The target is a tRNA methyltransferase from Parageobacillus caldoxylosilyticus, or possibly one domain of it.

Target sequence: MNFYQQLVQQKLKTITPEELVSYSHDYNIPLTVEQAKKILHIARTNKINVFDPQERKKWVKELAKITSPQVAKKANELFLKFVNKK

Starting binder sequence: SSEEELAKESKEFAVEVFKKYGISEEEVEKAYEKVEKGEGIADRLDAMKEAGEELIEKLMKRGLSYEEAMELAQAYLSGNVDLEKLKKKFQ

Predicted complex (target, then binder):
């Protein structure tokens, strides 16, 4: 695991639901604090590695259940742009 | 808050260790400059990646392992480290 992946993994462990809502709104992703709480609880309980494509695919399905398919798709697209930026 | 104080202490300790290994505070601040200018989380994380990789490379050239260099870079850039453990390792 490289330094960048450790930074993201560490941020995922420490981010609050309120911070996640704030970031999501900055990227035009509608998210409530209650949805953010569910998202973070499931991600941390399942110890999801967002850099593993198979684990991320399962996570996007869970995200769609909590929010919507449209929100989950946009969030996944933003994540991929984020990590693949060159 | 106590989290802000810990982050400040972690950053200050990392700077002291950098100095021991011959990396000046100016050199470290120069690597960090892009992080301060970042807008939004994506740009800040990209800048932290670049700054951290530069610091890690500098530390490894001075004899530190990748894990040691990474711990010091994280202490400087994020402050989310076990500071007591870090202090024991790097006195």
């Amino acid at each position: 695991m490289n330094f960048y992946q450790q930074l993201v993994q560490q941020k995922l462990k420490t981010i609050t639901p309120e911070e996640l809502v704030s970031y999501s709104h900055d990227y035009n992703i509608p998210l409530t604090v209650e949805q953010a709480k569910k998202i973070l609880h499931i991600a941390r309980t399942n110890k999801i590695n967002v850099f593993d494509p198979q684990e991320r695919k399962k996570w996007v399905k869970e995200l769609a259940k909590i929010t919507s398919p449209q929100v989950a798709k946009k969030a996944n697209e933003l994540f991929l742009k984020f990590v693949n930026k060159k | 808050s106590s989290e802000e104080e810990l982050a400040k202490e972690s950053k200050e300790f990392a700077v002291e260790v950098f100095k021991k290994y011959g990396i000046s505070e100016e050199e470290v601040e120069k690597a960090y400059e892009k992080v301060e200018k970042g807008e939004g989380i994506a740009d800040r994380l990209d800048a932290m990646k670049e700054a951290g990789e530069e610091l890690i490379e500098k530390l490894m050239k001075r004899g530190l392992s990748y894990e040691e260099a990474m711990e010091l870079a994280q202490a400087y850039l994020s402050g989310n480290v076990d500071l007591e453990k870090l202090k024991k390792k790097f006195q």

Every structure and effect described here is computed, not measured.

The first variant, p.Gly52Tyr, puts a large aromatic ring into the binder's third helix. The starting design has no reliable placement on the target, so Gly52 has no known partner. What does this replacement do to the predicted strength of the complex?

Result: It weakens it. The binder still finds no definite position, so there are no contacts to explain the decline. The starting design remains the running best.

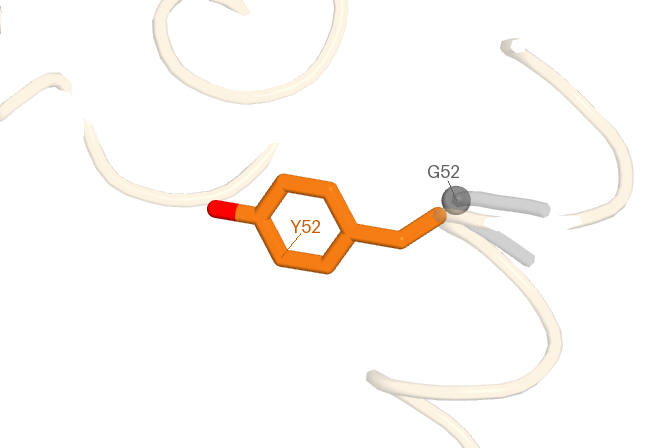
The site of p.Gly52Tyr, with the old binder laid onto the new pose and no target residue near enough to draw; close-ups show old side chains in gray, new ones in orange and target residues in blue. The close-ups each come from a single predicted structure, whose polar contacts are dashed; some don't hold up in repeat predictions, and the text doesn't count them.

Binder Gln74, in the fourth helix, also has no assignable contacts. Is predicted binding up, down or flat after p.Gln74Leu?

Result: Up, and this variant becomes the running best. The binder now settles into place, with Leu74 against target Phe3, Gln6, Leu7 and Gln10. Leucine probably suits the nonpolar surface of Phe3 and Leu7 better than a polar amide, which is costly to bury without hydrogen-bond partners.

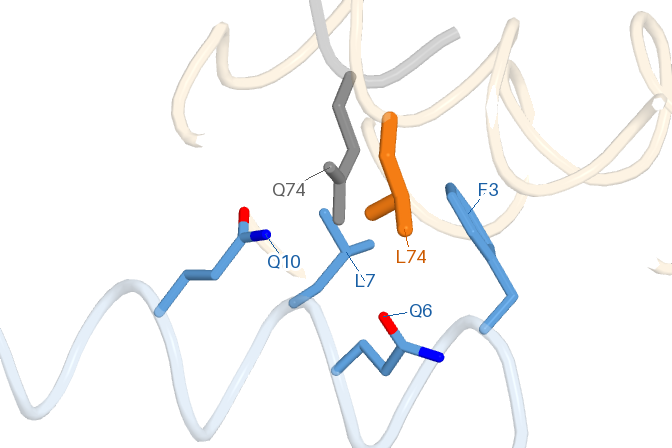
The p.Gln74Leu replacement with target Phe3, Gln6, Leu7 and Gln10.

Binder Gly79 lies in a loop and makes no consistent contact with the target. Does p.Gly79Thr help or harm predicted binding?

Result: Neither, really, and it is not kept. Thr79 only grazes target Gln10, while binder Arg44 gains a hydrogen bond to target Tyr23. Position 79 seems too peripheral to matter much.

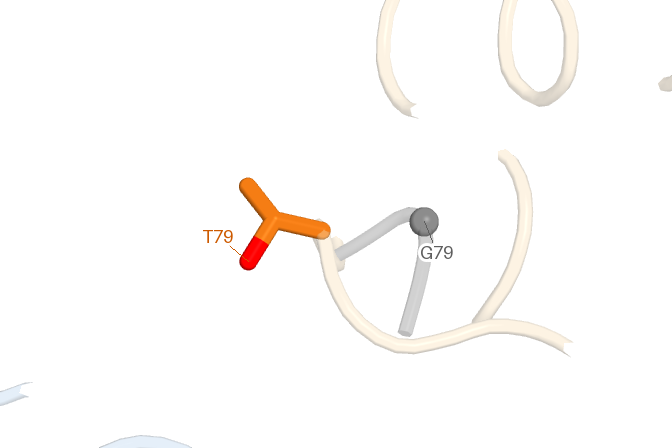
The p.Gly79Thr replacement, with no target residue near enough to draw.

Next along the loop, binder Asn80 hydrogen-bonds through its backbone to target Gln10. Following p.Asn80Tyr, how does modelled binding compare with the running best?

Result: It is comparable, so Asn80 stays. The hydrogen bond survives, as a backbone bond can when the side chain changes. The ring also rests on target Thr14, but this extra contact brings no clear benefit.

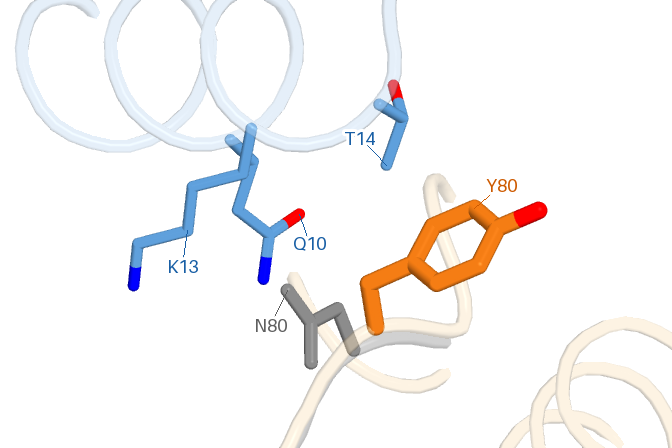
The p.Asn80Tyr replacement with target Gln10, Lys13 and Thr14.

Binder Leu77, in the fourth helix, just brushes target Phe3. What does p.Leu77Glu do to the computed strength of the complex?

Result: Nothing notable, and it is set aside. Glu77 lightly touches target Phe3 and Leu7, while binder Leu74 loses its contact with Leu7. Tolerance of a charge suggests that position 77 lies at the rim of the nonpolar patch, within reach of water.

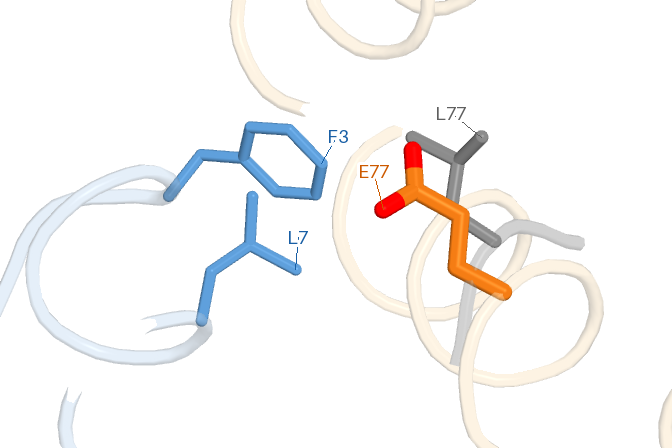
The p.Leu77Glu replacement with target Phe3 and Leu7.

In the same helix, binder Tyr66 forms a hydrogen bond to the backbone of target Phe3. Does p.Tyr66His send predicted binding up or down, or leave it flat?

Result: Flat, and Tyr66 is retained. The shorter histidine has no lasting target contact, and binder Ser78 also loses its hydrogen bond to target Gln10. Neither bond appears essential, perhaps because water can satisfy the same groups.

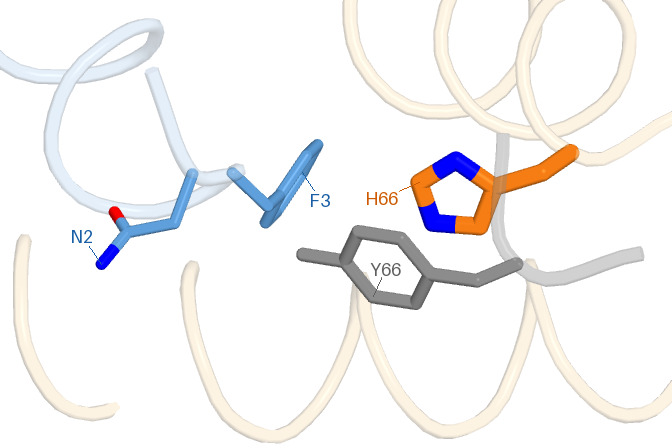
The p.Tyr66His replacement with target Asn2 and Phe3.

Binder Ile56, in the third helix, sits against target Phe3. Is p.Ile56Val, which removes a single carbon, expected to help or harm binding?

Result: It harms predicted binding and is dropped. The model can no longer place the binder reliably. Valine may be too short to fill the space beside Phe3, which would make close nonpolar fit important here.

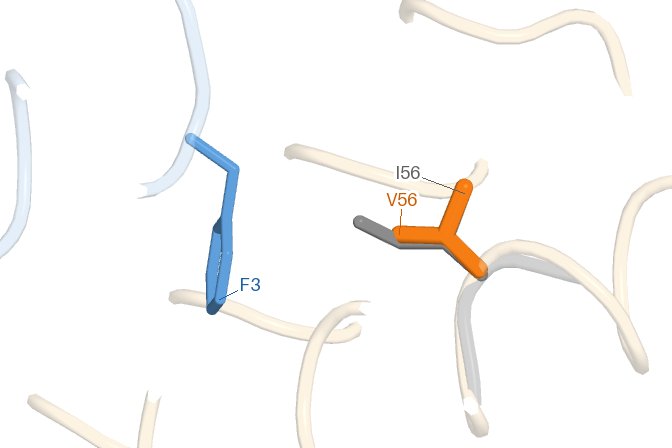
The p.Ile56Val variant laid onto the earlier design's pose, with target Phe3.

One turn earlier, binder Glu53 has only a glancing contact with target Phe3. With the charge reversed by p.Glu53Arg, how does predicted binding compare with the running best?

Result: It is worse, and Glu53 stays. The binder's position becomes uncertain, which so faint a contact does not explain. One possibility is that added positive charge is unfavorable near this lysine-rich target.

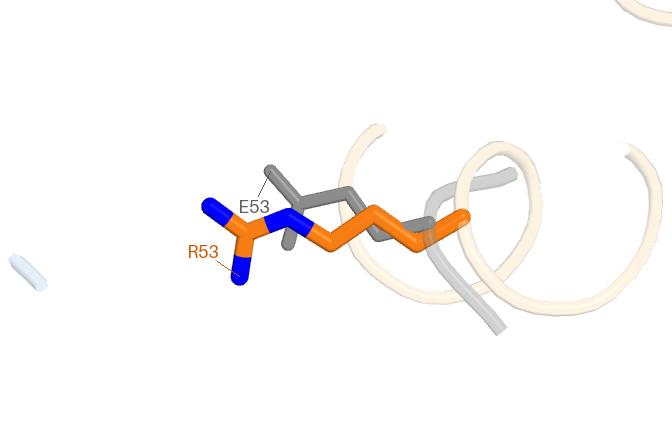
The p.Glu53Arg replacement, with no target residue near enough to draw.

Binder Ile41, in the third helix, lies against target Lys11 and Tyr23, while binder Leu74 meets target Phe3, Gln6, Leu7 and Gln10. What do p.Ile41Glu and p.Leu74Glu together do to the predicted strength of the complex?

Result: They weaken it greatly, and both are discarded. No dependable binding arrangement remains. Burying carboxylates where nonpolar side chains sat is probably costly, even with target Lys11 nearby, though the loss cannot be divided between the replacements.

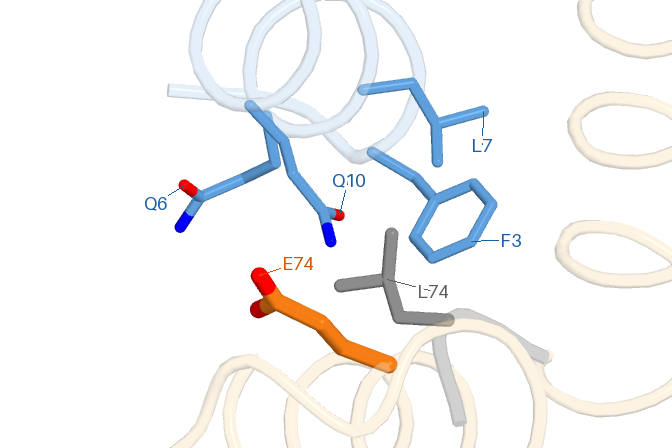
The p.Leu74Glu replacement with target Phe3, Gln6, Leu7 and Gln10.

In the binder's third helix, Asp46 has no regular partner, and Lys49 rests on target Tyr4. Is modelled binding up, down or flat after p.Asp46Asn with p.Lys49Gly?

Result: Flat, and neither is kept. Asn46 hydrogen-bonds to target Tyr4, while Gly49 only skims target Phe3, Tyr4 and Leu7. The new bond may offset the lost side chain, or both may matter little.

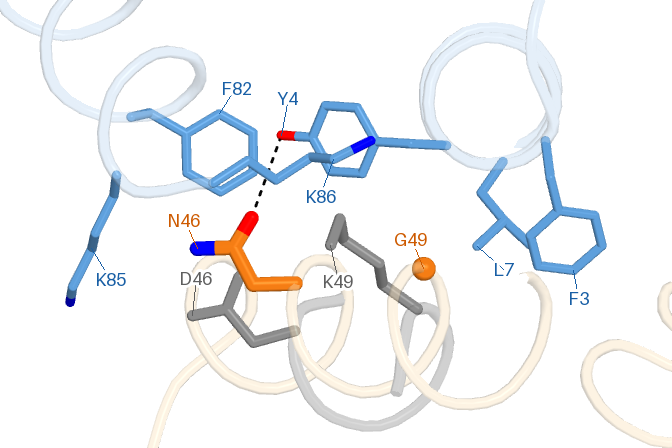
The p.Lys49Gly and p.Asp46Asn replacements with target Phe3, Tyr4, Leu7, Phe82, Lys85 and Lys86.

Binder Leu74 nestles among target Phe3, Gln6, Leu7 and Gln10. Does p.Leu74Tyr help or harm computed binding?

Result: It harms it, so Leu74 stays. The binder no longer docks in a well-defined way. Tyrosine offers plenty of nonpolar surface, but its rigid ring and hydroxyl probably fit this site less well than the compact leucine.

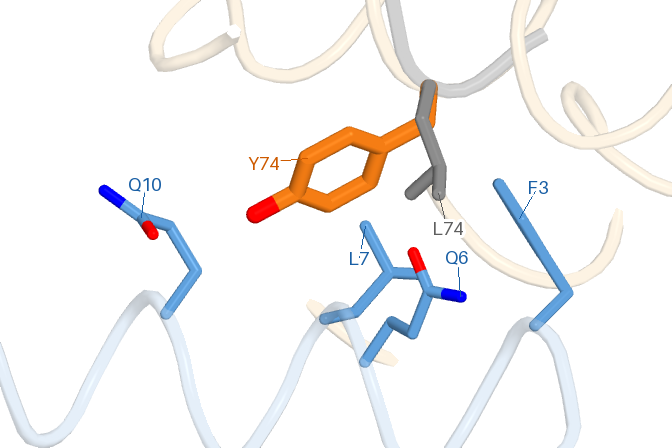
The p.Leu74Tyr replacement with target Phe3, Gln6, Leu7 and Gln10.

Binder Ser10, in the first helix, has no stable contact with the target. Following p.Ser10Ala, how does expected binding compare with the running best?

Result: It is comparable, and the replacement is left behind. Ala10 also stays clear of the target, although binder Leu45 picks up a contact with target Leu7. Alanine generally favors helices, but any such benefit does not show in predicted binding.

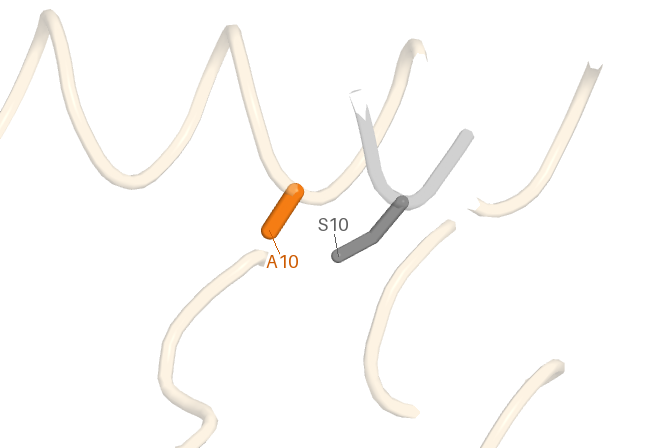
The p.Ser10Ala replacement, with no target residue near enough to draw.

Binder Asp46 still lacks a consistent target partner. What does p.Asp46Gly do to the modelled strength of the complex?

Result: Nothing notable, and Asp46 is retained. Gly46 has no steady partner either. Elsewhere, binder Leu45 gains contact with target Leu7, and binder Ala73 loses contact with target Phe3. In this design, the side chain at 46 seems dispensable.

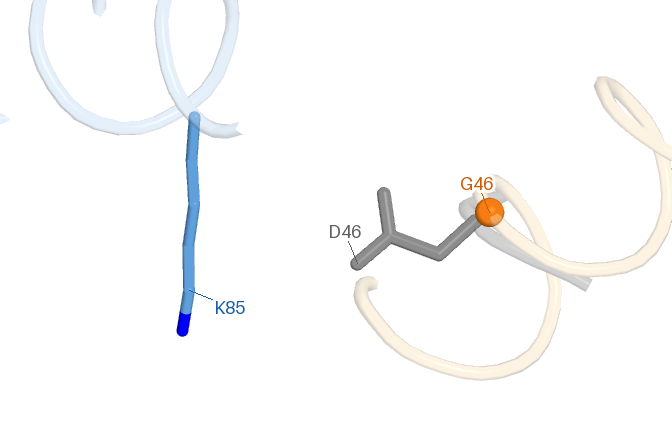
The p.Asp46Gly replacement with target Lys85.

Binder Ile41 contacts target Lys11 and Tyr23, and binder Leu74 covers the patch around target Phe3 and Leu7. Is predicted binding up, down or flat after p.Ile41Phe with p.Leu74Gly?

Result: Far down, and the pair is dropped. The binder loses its defined placement. Glycine would leave the Leu74 site empty and loosen the helix, while phenylalanine might crowd position 41. Either or both could be responsible.

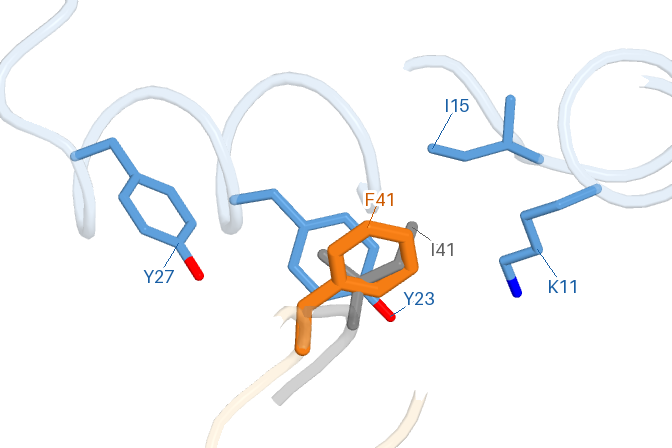
The p.Ile41Phe replacement, with the variant laid onto the earlier design's pose, beside target Lys11, Ile15, Tyr23 and Tyr27.

Binder Met48, in the third helix, leans on target Leu7, and binder Ile41 on target Lys11 and Tyr23. Does combining p.Ile41Glu with p.Met48Phe help or harm predicted binding?

Result: It harms it, and neither is kept. The model is unsure where the binder sits. Glutamate may be a poor substitute against the Tyr23 ring, or rigid phenylalanine may fail to fit where flexible methionine did; the pair leaves this open.

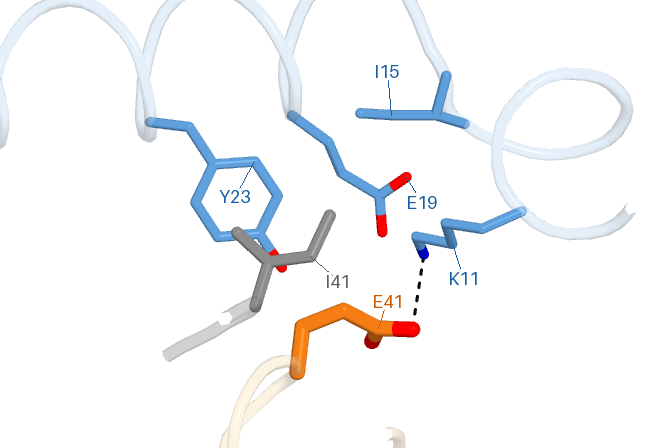
The p.Ile41Glu replacement with target Lys11, Ile15, Glu19 and Tyr23.

Now binder Ile41, with its contacts to target Lys11 and Tyr23, changes alone. Following p.Ile41Leu, how does computed binding compare with the running best?

Result: It is comparable, so Ile41 stays. Leu41 meets the same target residues. The site apparently accepts either branching pattern in an aliphatic side chain of this size.

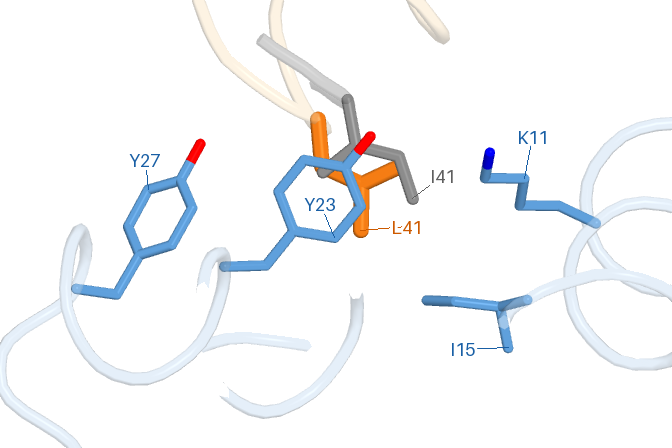
The p.Ile41Leu replacement with target Lys11, Ile15, Tyr23 and Tyr27.

Binder Ala42, in the third helix, touches target Phe82, while binder Leu77 brushes target Phe3. What do p.Ala42Phe and p.Leu77Ala do to the predicted strength of the complex?

Result: They strengthen it greatly, and both enter the running best. Phe42 reaches target Tyr27, Phe82 and Val83. Ala77 grazes target Leu7, and binder Met70 gains contact with target Asn2. The ring plausibly fills an aromatic, nonpolar hollow that alanine could not, but the smaller residue at 77 may also let the surfaces settle together, and neither replacement is tested alone.

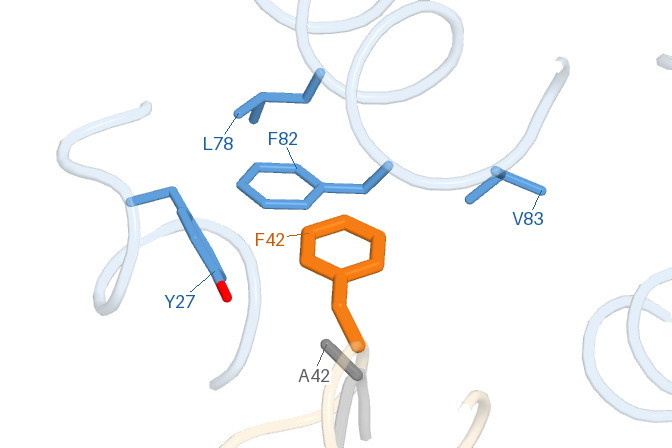
The p.Ala42Phe replacement with target Tyr27, Leu78, Phe82 and Val83.

Binder Gly38, in the loop before the third helix, has no persistent target contact. Is expected binding up, down or flat after p.Gly38Gln?

Result: Up, making this the running best. Gln38 has no persistent contact either, and the hydrogen bonds from binder Ser78 and the binder Asn80 backbone to target Gln10 disappear. The contacts do not explain the gain; replacing a flexible glycine may steady the loop.

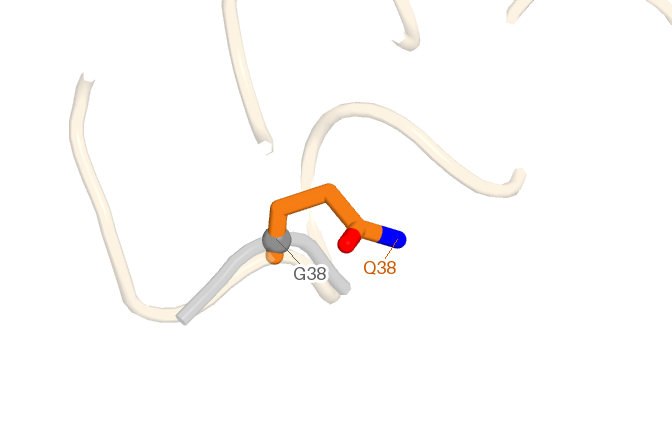
The p.Gly38Gln replacement, with no target residue near enough to draw.

In the running best, binder Asp46 now forms a salt bridge with target Lys86, and binder Glu53 lightly touches target Phe3. Does p.Asp46Lys with p.Glu53Met help or harm modelled binding?

Result: It harms it, and both are set aside. Met53 makes fuller contact with Phe3, but Lys46 has no steady partner and the salt bridge is gone. Repulsion from Lys86 is a plausible cause. However, both replacements remove negative charge, and losing Glu53 may contribute too.

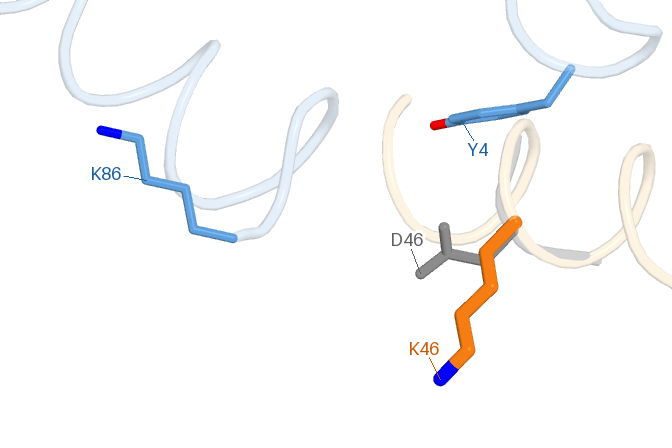
The p.Asp46Lys replacement with target Tyr4 and Lys86.

The best design overall carries p.Gly38Gln, p.Ala42Phe, p.Gln74Leu and p.Leu77Ala. It is predicted to bind far better than the starting design, with a confidently modelled interface.

Final binder sequence: SSEEELAKESKEFAVEVFKKYGISEEEVEKAYEKVEKQEGIFDRLDAMKEAGEELIEKLMKRGLSYEEAMELALAYASGNVDLEKLKKKFQ

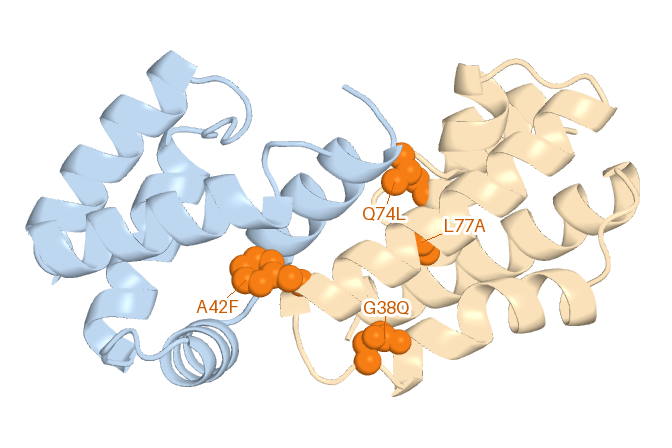
The whole final complex, with the target in pale blue, the binder in pale orange and the side chains that differ from the start as orange spheres.

For this target, the predictions favor close nonpolar coverage of two patches. The first, around target Phe3, Tyr4 and Leu7, is met by binder Leu45, Met48, Lys49, Ile56, Met70, Ala73 and Leu74. The clearest preferences are leucine over glutamine or tyrosine at 74, and isoleucine over valine at 56. The second patch comprises target Tyr23, Tyr27, Phe82 and Val83. Here the predictions favor isoleucine or leucine at binder position 41 and phenylalanine at 42, the latter supported only together with alanine at 77.

Polar contacts appear secondary: the hydrogen bonds of binder Tyr66, Ser78 and Asn80 can be lost without a predicted penalty. Binder Asp46 is worth keeping where it pairs with target Lys86, and glutamine is favored over glycine at binder position 38 despite making no steady contact. The predictions argue against tyrosine at binder position 52 and arginine at 53. Less certainly, because the evidence comes from paired replacements, they also argue against glutamate or phenylalanine at 41, lysine at 46, phenylalanine at 48, and glutamate or glycine at 74.